An aspartate on a loop of signal peptidase I from Sorangium marks this site, where the starting nanobody meets it with a tyrosine, a leucine and an arginine. The surrounding surface includes another aspartate, a phenylalanine on a strand and a short helix bearing a methionine.

Target sequence: MLRSERALARRAYQTVAPFGRSLLKILAALAILTLGRSTLADQYHVPTGSMWPTIAPGDRILVDKVAYGLRVPLTDHYLFERSGPSAGDVVLFADPRGGSTLLVKRVIALPGQTVMLRQGVLYVDGAAQALEQLGDGTRVEHLGGVTHAAGEPDFDAFGPVVVPPDHLFVMGDNRAASLDSRAMGAVPRELLRGRVLRVVYHHDAAGFDLSRALRSVD

Starting nanobody: QVQLVESGGGVVQPGRSLRLSCAASGFTADVYLMGWYRQAPGKQRELVASITNEYGYINYADSVKGRFTISRDNSKNTMYLQMNSLKPEDTAVYYCAKKDYTDSPTMLRYWGQGTQVTVSS

Backbone model:
């Protein structure tokens, strides 16, 4: 009688204890995912067309939030900085004009480099970045070692302009439809929020579109 | 709707000055680029100067650097082009243009009717 009651209690404890450990594993996984998403990487909705055709309006993008260093939350201060960005990186950054808006653009030039545009051709340090016209009205630009798509050209002359220390010269891939460093100036490095890695999926008023899933931004 | 009205064109002798004005109305964008373009007979329209309303660059064509100055009076919604040391090759129709930075894949550019500048003796 007494031994069977102890055996039943021990069996009940053994049954309940695994559920408690399973709940802790689930909570730990959620905490790890939440911390990772808030600190290391996150998804962002892109409402604009300034990076077309690379990023379409309605795309969600995956951002590496520590690509360029570890930033103190809610500030522009970095605890430490990592090397980069490089020319050709697609970056998320705080709008230098103020407010809470985040912008996505491609890094064109780094501190000390000279940017010039003539007849739709980009020059960095006097070297023309090769440009190929596609049949669908889009273009392919070879920016140093990176090949990327570009949208409608902008033939207005720009520069030459030297990128200041600790700044980045950025442009949208949709050259004729992008508010970028040509208009707002070079972007201070401390405004960086991460490197864009890829398109995750697309969602707009027509619904979800997975055909754009996992596209590279390079 | 955006309307751009140029004024200040005319006929002047080489070495003289003119000041062009562009009054803009009907726009609501907080950040935009405005510019002066010119088109000489038989030539393509070219950018002469551009300015943003707050944070960006003032940009000049190579042929006018040091002689022309673009400026803006946001309170009057008016852009100016001070043209000094005018040369016969500056003879053209000058157009005010506005570029609205929007989220559309198609950038909107608005044009004025143009004002004639003629530099001759």
């Amino acid at each position: 009688m007494l031994r069977s009651e102890r055996a039943l209690a021990r069996r009940a404890y053994q049954t309940v204890a695994p559920f408690g450990r399973s709940l802790l594993k689930i909570l730990a996984a959620l905490a790890i995912l939440t911390l990772g998403r808030s600190t290391l990487a996150d998804q962002y909705h892109v409402p604009t067309g300034s990076m077309w055709p690379t990023i379409a309006p309605g795309d969600r993008i995956l951002v590496d939030k520590v690509a360029y260093g570890l930033r103190v939350p809610l500030t522009d201060h970095y605890l430490f900085e990592r090397s980069g960005p490089s020319a050709g990186d697609v970056v998320l950054f705080a709008d230098p004009r103020g407010g809470s808006t985040l912008l996505v653009k491609r890094v064109i030039a780094l501190p000390g480099q000279t940017v010039m545009l003539r007849q739709g051709v980009l020059y960095v340090d006097g070297a023309a970045q090769a440009l190929e016209q596609l049949g669908d009205g889009t273009r392919v630009e070879h920016l140093g070692g990176v090949t990327h798509a570009a949208g409608e050209p902008d033939f207005d002359a720009f520069g030459p302009v030297v990128v200041p220390p600790d700044h980045l010269f950025v442009m949208g891939d949709n050259r004729a439809a992008s508010l970028d460093s040509r208009a707002m100036g070079a972007v201070p490095r401390e405004l960086l929020r991460g490197r864009v890695l890829r398109v995750v999926y697309h969602h707009d008023a027509a619904g979800f579109d997975l055909s754009r899933a996992l596209r590279s931004v390079d | 709707q955006v309307q751009l009205v140029e004024s200040g064109g005319g006929v002047v002798q080489p070495g003289r000055s003119l000041r062009l004005s562009c009054a803009a109305s009907g726009f609501t964008a907080d950040v935009y680029l405005m510019g002066w373009y010119r088109q000489a007979p038989g030539k393509q329209r070219e950018l002469v100067a551009s300015i943003t309303n707050e944070y960006g660059y003032i940009n000049y064509a190579d042929s006018v650097k040091g002689r022309f100055t673009i400026s803006r009076d946001n309170s009057k919604n008016t852009m100016y082009l001070q043209m000094n040391s005018l040369k016969p090759e500056d003879t053209a129709v000058y157009y005010c243009a506005k570029k609205d930075y929007t989220d559309s894949p198609t950038m909107l550019r608005y044009w004025g009717q143009g004002t004639q500048v003629t530099v001759s003796s």

All structures and effects on binding described here are computed predictions, with no laboratory measurement behind them. Numbering is sequential along each chain rather than by an antibody scheme. Changes are always in the binder, and each trial is compared with the parent, the best design at that point.

Trial 1 makes Y101P in CDR3, a predicted loss. The parent's tyrosine rests against target S178, L179 and A183, and with proline there the binder cannot be placed reliably. Proline both removes the aromatic ring and restricts the backbone, so either effect could be responsible.

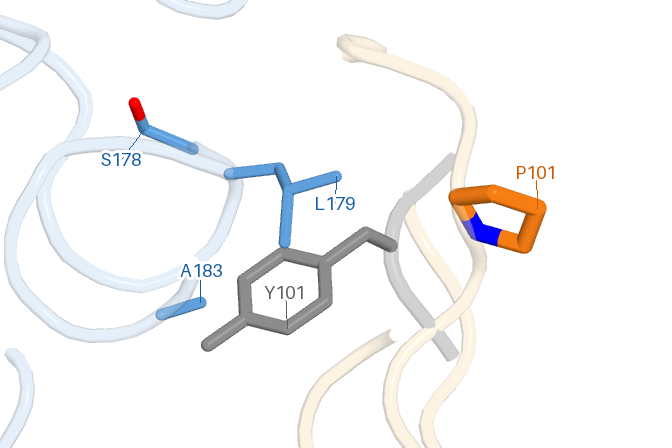
Y101P beside target S178, L179 and A183, with the old side chain in gray, the new one in orange and target residues in blue. Only one of the repeated predictions is pictured each time, with dashes for its possible hydrogen bonds; only those that persist from model to model count as bonds in the text.

In trial 2, Y55A in CDR2 outperforms the parent in silico and is carried forward. The tyrosine lies against target R97 and M184, while alanine keeps only M184. Elsewhere, binder L47 picks up target A157, and binder D103 leaves target T48. A smaller side chain may let CDR2 settle more comfortably against the helix.

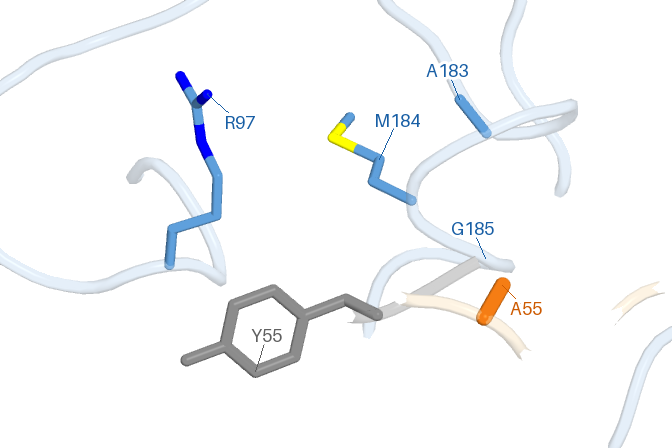
Y55A with target R97, A183, M184 and G185.

Trial 3, R109Q in CDR3, gives a poorer predicted binder. The arginine forms a salt bridge with target D156, and the glutamine variant has no dependable pose. Glutamine is polar but neutral, which suggests that positive charge is useful beside this acidic loop.

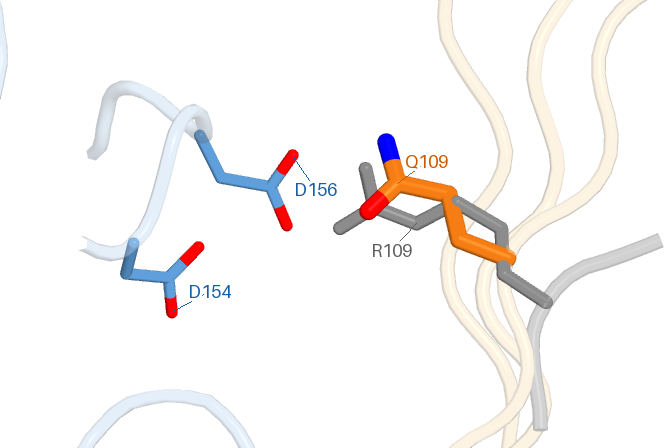
R109Q near target D154 and D156.

Y57F, in CDR2, underperforms in silico in trial 4. The parent's tyrosine nestles among target F158, V161, R182 and G185, between strand and helix. Phenylalanine lacks only the hydroxyl, yet the binder's placement becomes uncertain. The hydroxyl seems to matter, although no hydrogen bond in the parent explains why.

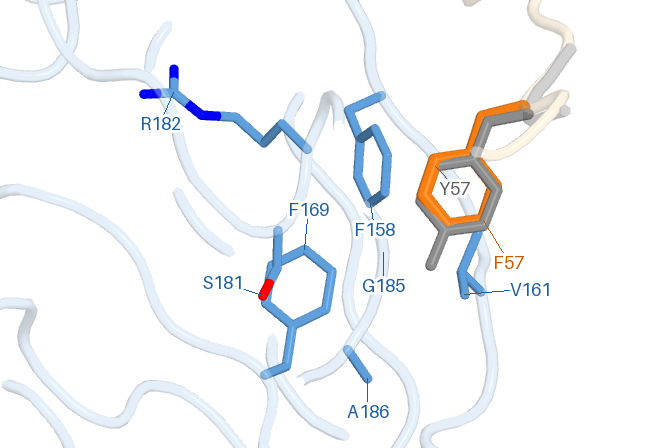
Y57F among target F158, V161, R182, G185 and their neighbors.

Trial 5 makes K99R in CDR3, and predicted binding is about the same. Lysine pairs with target D154, while arginine reaches both D154 and D156. The added salt bridge brings no evident benefit, so either positive side chain appears to serve. The parent keeps its lysine.

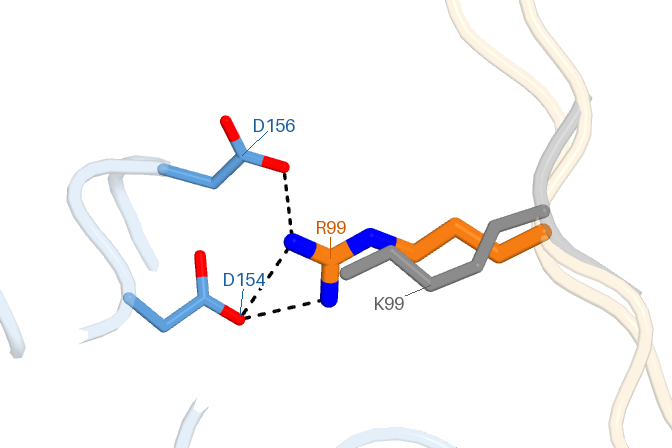
K99R beside target D154 and D156.

Trial 6 brings a predicted loss with Y57R. Arginine gives up the tyrosine's contacts with target F158, V161 and R182, lying instead along A183, M184 and G185 and hydrogen bonding to the backbone of A183 and M184. The binder shifts, gaining CDR3 contacts with target S178 and N174 but losing framework contacts with target A157 and G159. The new polar bonds apparently do not make up for a ring seated against the strand.

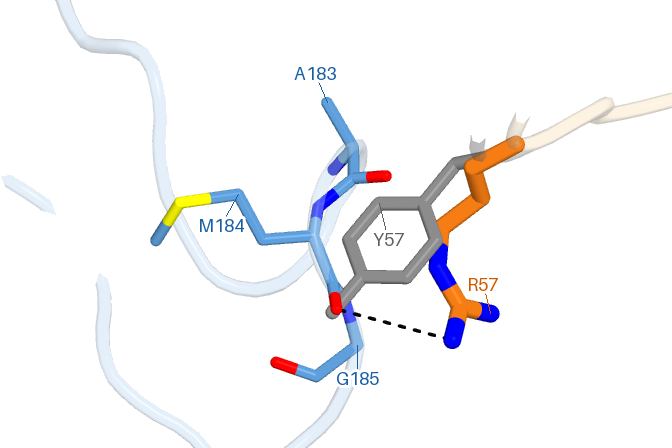
Y57R with target A183, M184 and G185, the old binder laid onto the new pose.

With Y57L, trial 7 yields a poorer predicted binder. No convincing complex emerges once leucine replaces the tyrosine that spans target F158, V161, R182 and G185. Hydrophobic character alone seems insufficient here, perhaps because leucine is shorter, branched and without a polar tip.

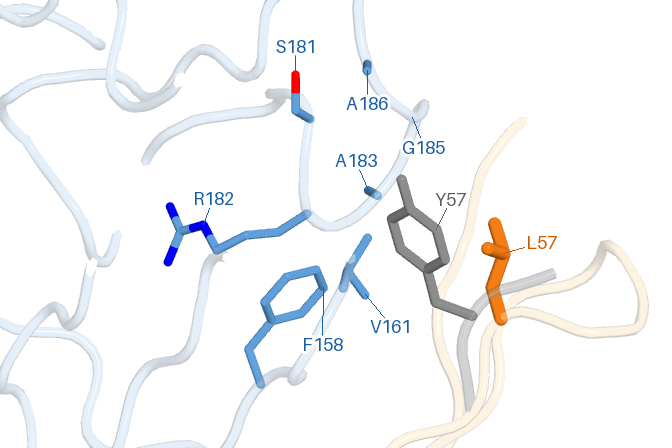
Y57L laid onto the parent's pose, near target F158, V161, R182 and G185.

Trial 8, A55S, underperforms in silico. The alanine's methyl group touches target M184, and adding a hydroxyl leaves the binding mode unresolved. A polar group may be costly against methionine, where it would shed water without an obvious hydrogen-bond partner.

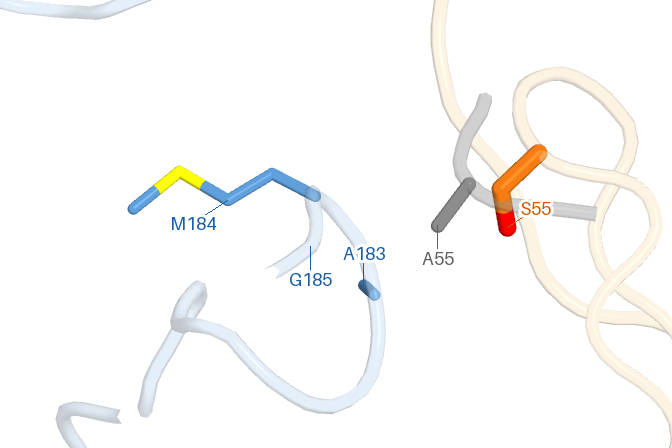
A55S laid onto the parent's pose, beside target A183, M184 and G185.

Trial 9 combines P105F/M107P in CDR3 for a predicted gain, and both changes are carried forward. The proline at 105 only grazes target G49 and A177, whereas phenylalanine makes firmer contact with target T48. At 107, methionine covers target A176 and A177, and proline retains A177. The larger ring may add useful surface while the new proline steadies the loop, but this trial cannot divide the credit.

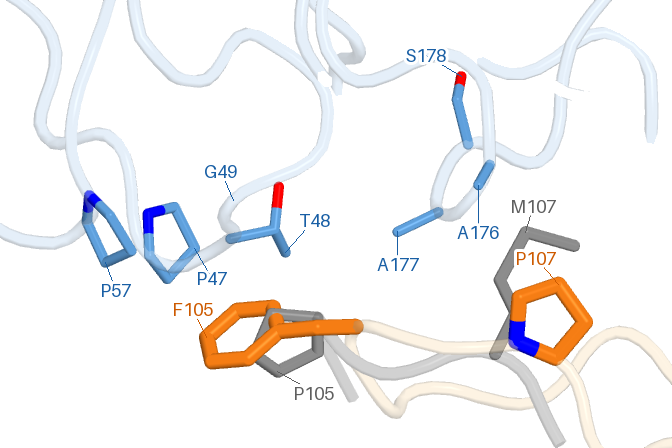
P105F/M107P with target T48, G49, A176, A177 and nearby residues.

Y101L/F105P produces a large predicted loss in trial 10. In the parent, binder Y101 lies on target L179 and A183 and binder F105 on target T48. Without these rings, the variant finds no reliable position. Lost aromatic packing in CDR3 is a plausible cause, though neither change is tested alone.

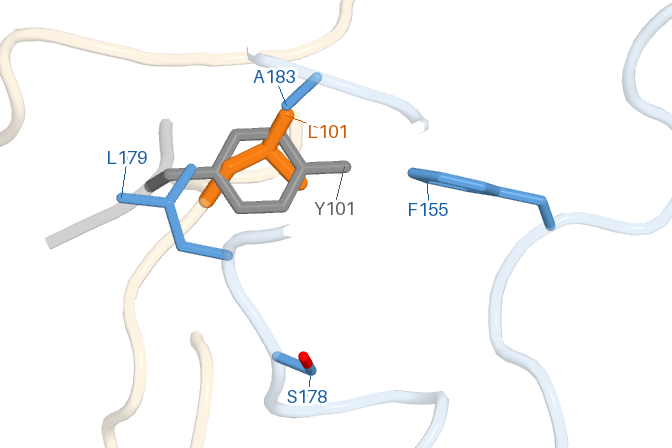
The Y101L change with target F155, S178, L179 and A183.

In trial 11, K99H makes a much poorer predicted binder. The lysine in this parent forms salt bridges with target D154 and D156, and the histidine variant cannot be placed with confidence. Histidine is shorter and mostly uncharged at neutral pH. Since arginine is tolerated, the position probably needs both reach and a positive charge.

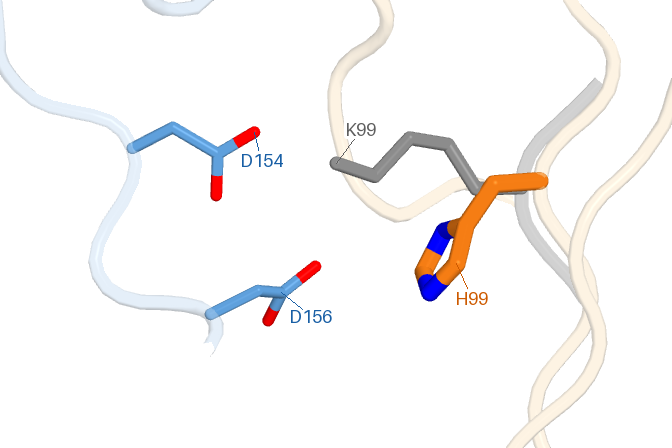
K99H laid onto the parent's pose, near target D154 and D156.

Trial 12, Y101H/R109H, underperforms heavily in silico. Histidine at 101 keeps target L179 but loses A183. Histidine at 109 gives up the salt bridge to target D156 and only brushes D154. The pose moves, bringing binder T52 onto target A183 and binder F105 onto target W52, while binder Y57 parts from target R182. Reduced packing and lost charge may both contribute.

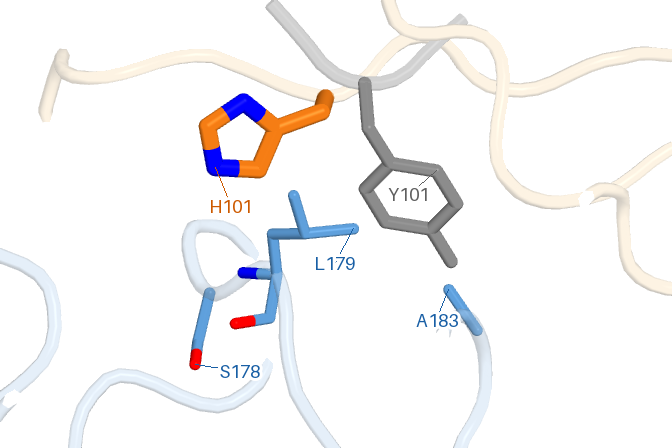
The Y101H change beside target S178, L179 and A183.

A55W/N59I, in trial 13, is a large predicted loss. The parent's A55 touches target M184 and shares a backbone hydrogen bond with target A183. Its framework residue N59 rests on target F158 and hydrogen bonds to the backbone of G159. The variant has no trustworthy pose. Tryptophan may crowd the close approach to the helix, and an isoleucine side chain cannot hydrogen bond, but their separate effects are unknown.

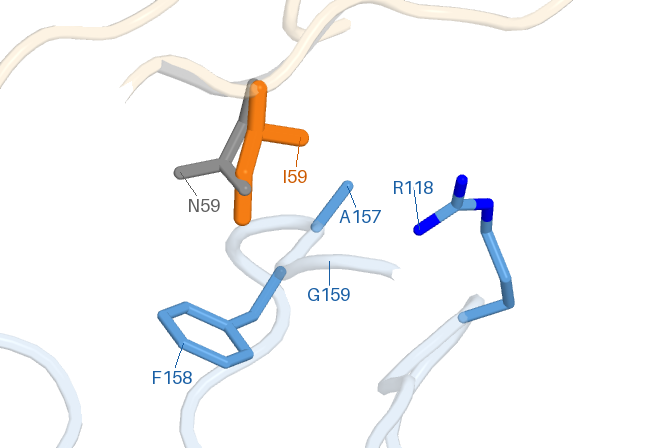
The N59I change laid onto the parent's pose, with target R118, A157, F158 and G159.

Trial 14 makes Y57R in the parent that now carries F105 and P107, and the result is a far poorer predicted binder. The tyrosine still sits among target F158, V161, R182 and G185, and this time arginine yields no credible alternative arrangement. The preference for tyrosine thus holds with either version of CDR3.

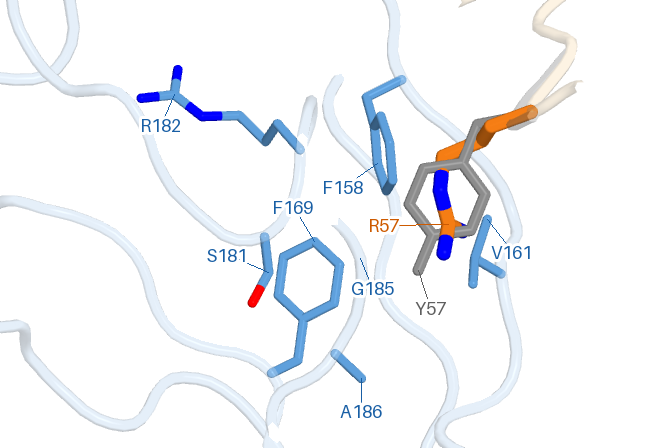
Y57R laid onto the parent's pose, among target F158, V161, R182 and G185.

Trial 15 makes E54Y in CDR2, giving a better predicted binder that becomes the parent. Glutamate touches only target M184. Tyrosine keeps that contact, lies against target R97 and hydrogen bonds to the backbone of target P96. It probably suits the spot because its ring can pack against methionine and arginine while its hydroxyl reaches the loop backbone.

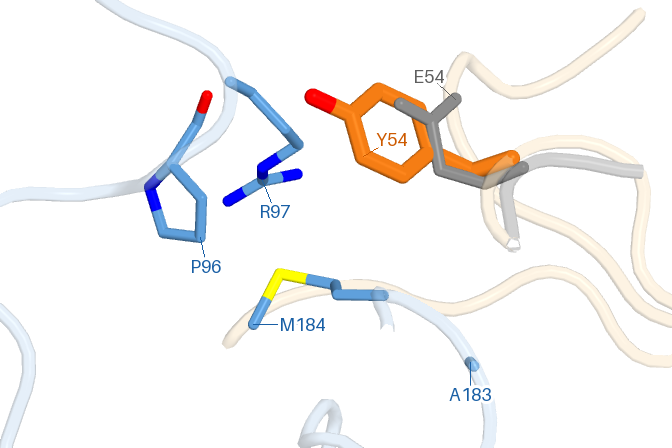
E54Y with target P96, R97, A183 and M184.

F105I leaves predicted binding essentially unchanged in trial 16. Phenylalanine contacts target G49 in this parent, whereas isoleucine only skims target A177. That particular contact seems dispensable, and an aromatic ring does not appear to be required. F105 stays.

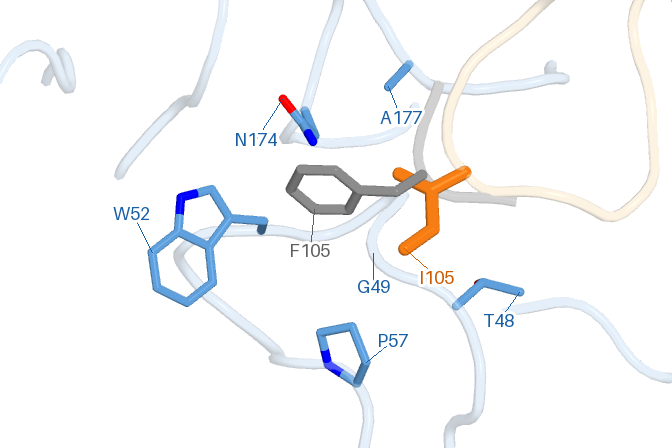
F105I near target T48, G49, W52 and A177.

In trial 17, T52L/N59M underperforms in silico. Leucine turns the threonine's glancing approach to target R182 and A183 into packing on A183. Methionine lies on target A157 and F158 but lacks the asparagine's hydrogen bond to G159. Binder D103 gains a salt bridge with target K105 and contacts with target L179, while binder Y37 and L47 both let go of target D156. The new contacts apparently do not repay those lost along the framework, and either change could be the cause.

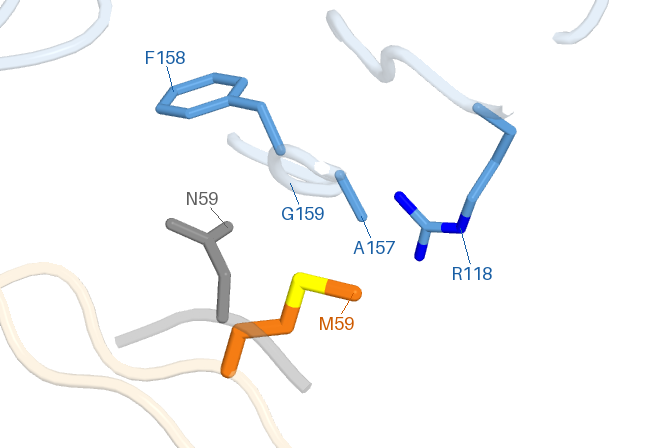
The N59M change with target R118, A157, F158 and G159.

Trial 18 pairs Y54R/F105P, with a large predicted loss. Arginine still touches target R97, putting like charges close together, but loses target M184 and the hydrogen bond to P96. Proline leaves target G49 and scarcely reaches A177. Binder Y57 gains a hydrogen bond to the backbone of target A186, yet binder Y37 loses its packing on target D156, and binder L47 comes off D156 and A157. The loss cannot be assigned to one change.

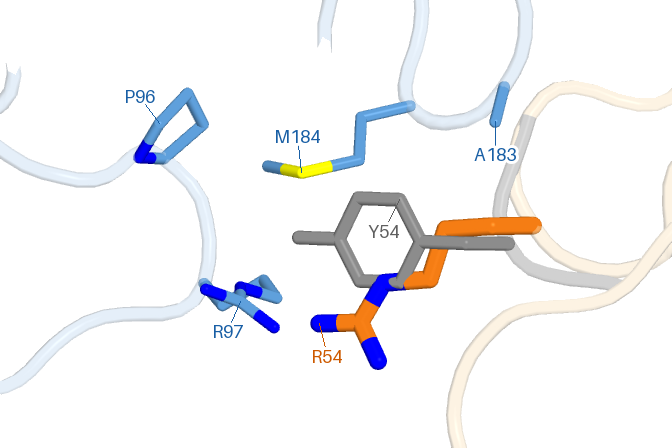
The Y54R change beside target P96, R97, A183 and M184.

The best design overall comes from trial 15 and carries E54Y/Y55A/P105F/M107P. It is a far better predicted binder than the start, and its interface is modelled with confidence.

Final nanobody: QVQLVESGGGVVQPGRSLRLSCAASGFTADVYLMGWYRQAPGKQRELVASITNYAGYINYADSVKGRFTISRDNSKNTMYLQMNSLKPEDTAVYYCAKKDYTDSFTPLRYWGQGTQVTVSS

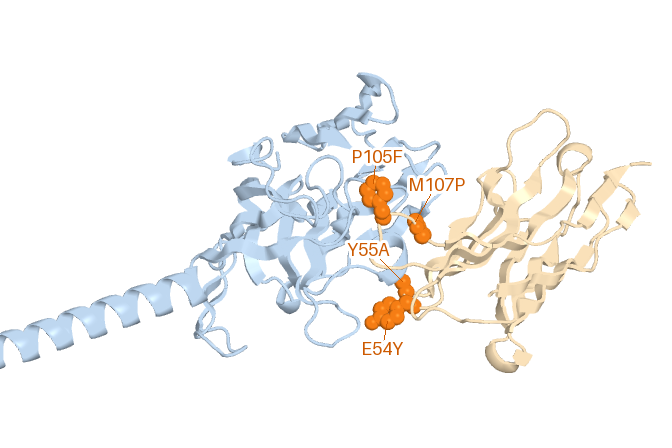
The whole final complex, with the target in pale blue, the binder in pale orange and side chains that differ from the start as orange spheres.

Around the target's short helix, the predictions favor a particular mix of large and small side chains. Binder position 57 prefers tyrosine, set between target F158 and R182, over phenylalanine, leucine or arginine. Position 54 does better with tyrosine than glutamate, reaching target P96, R97 and M184. Next to it, position 55 favors a small, nonpolar alanine against M184. Binder Y101 covers target L179 and A183, and every variant replacing it is a predicted loss, although only proline is tested alone.

At the acidic loop holding target D154 and D156, the predictions favor long, positive side chains: lysine or arginine at binder 99, and arginine at 109, even though the latter's salt bridge is absent from the final model. The framework also takes part, with binder Y37 and L47 on target D156, binder N59 on target F158 and G159, and binder D62 paired with target R118. In CDR3, phenylalanine or isoleucine at 105 serves about equally well alongside proline at 107.

The predictions argue against neutral or weakly basic replacements facing the aspartates, serine or bulky rings at 55, and removing the tyrosines at 57 and 101. On the less direct evidence of paired changes, they also discourage hydrophobic replacements for N59, arginine at 54 and a return to proline at 105.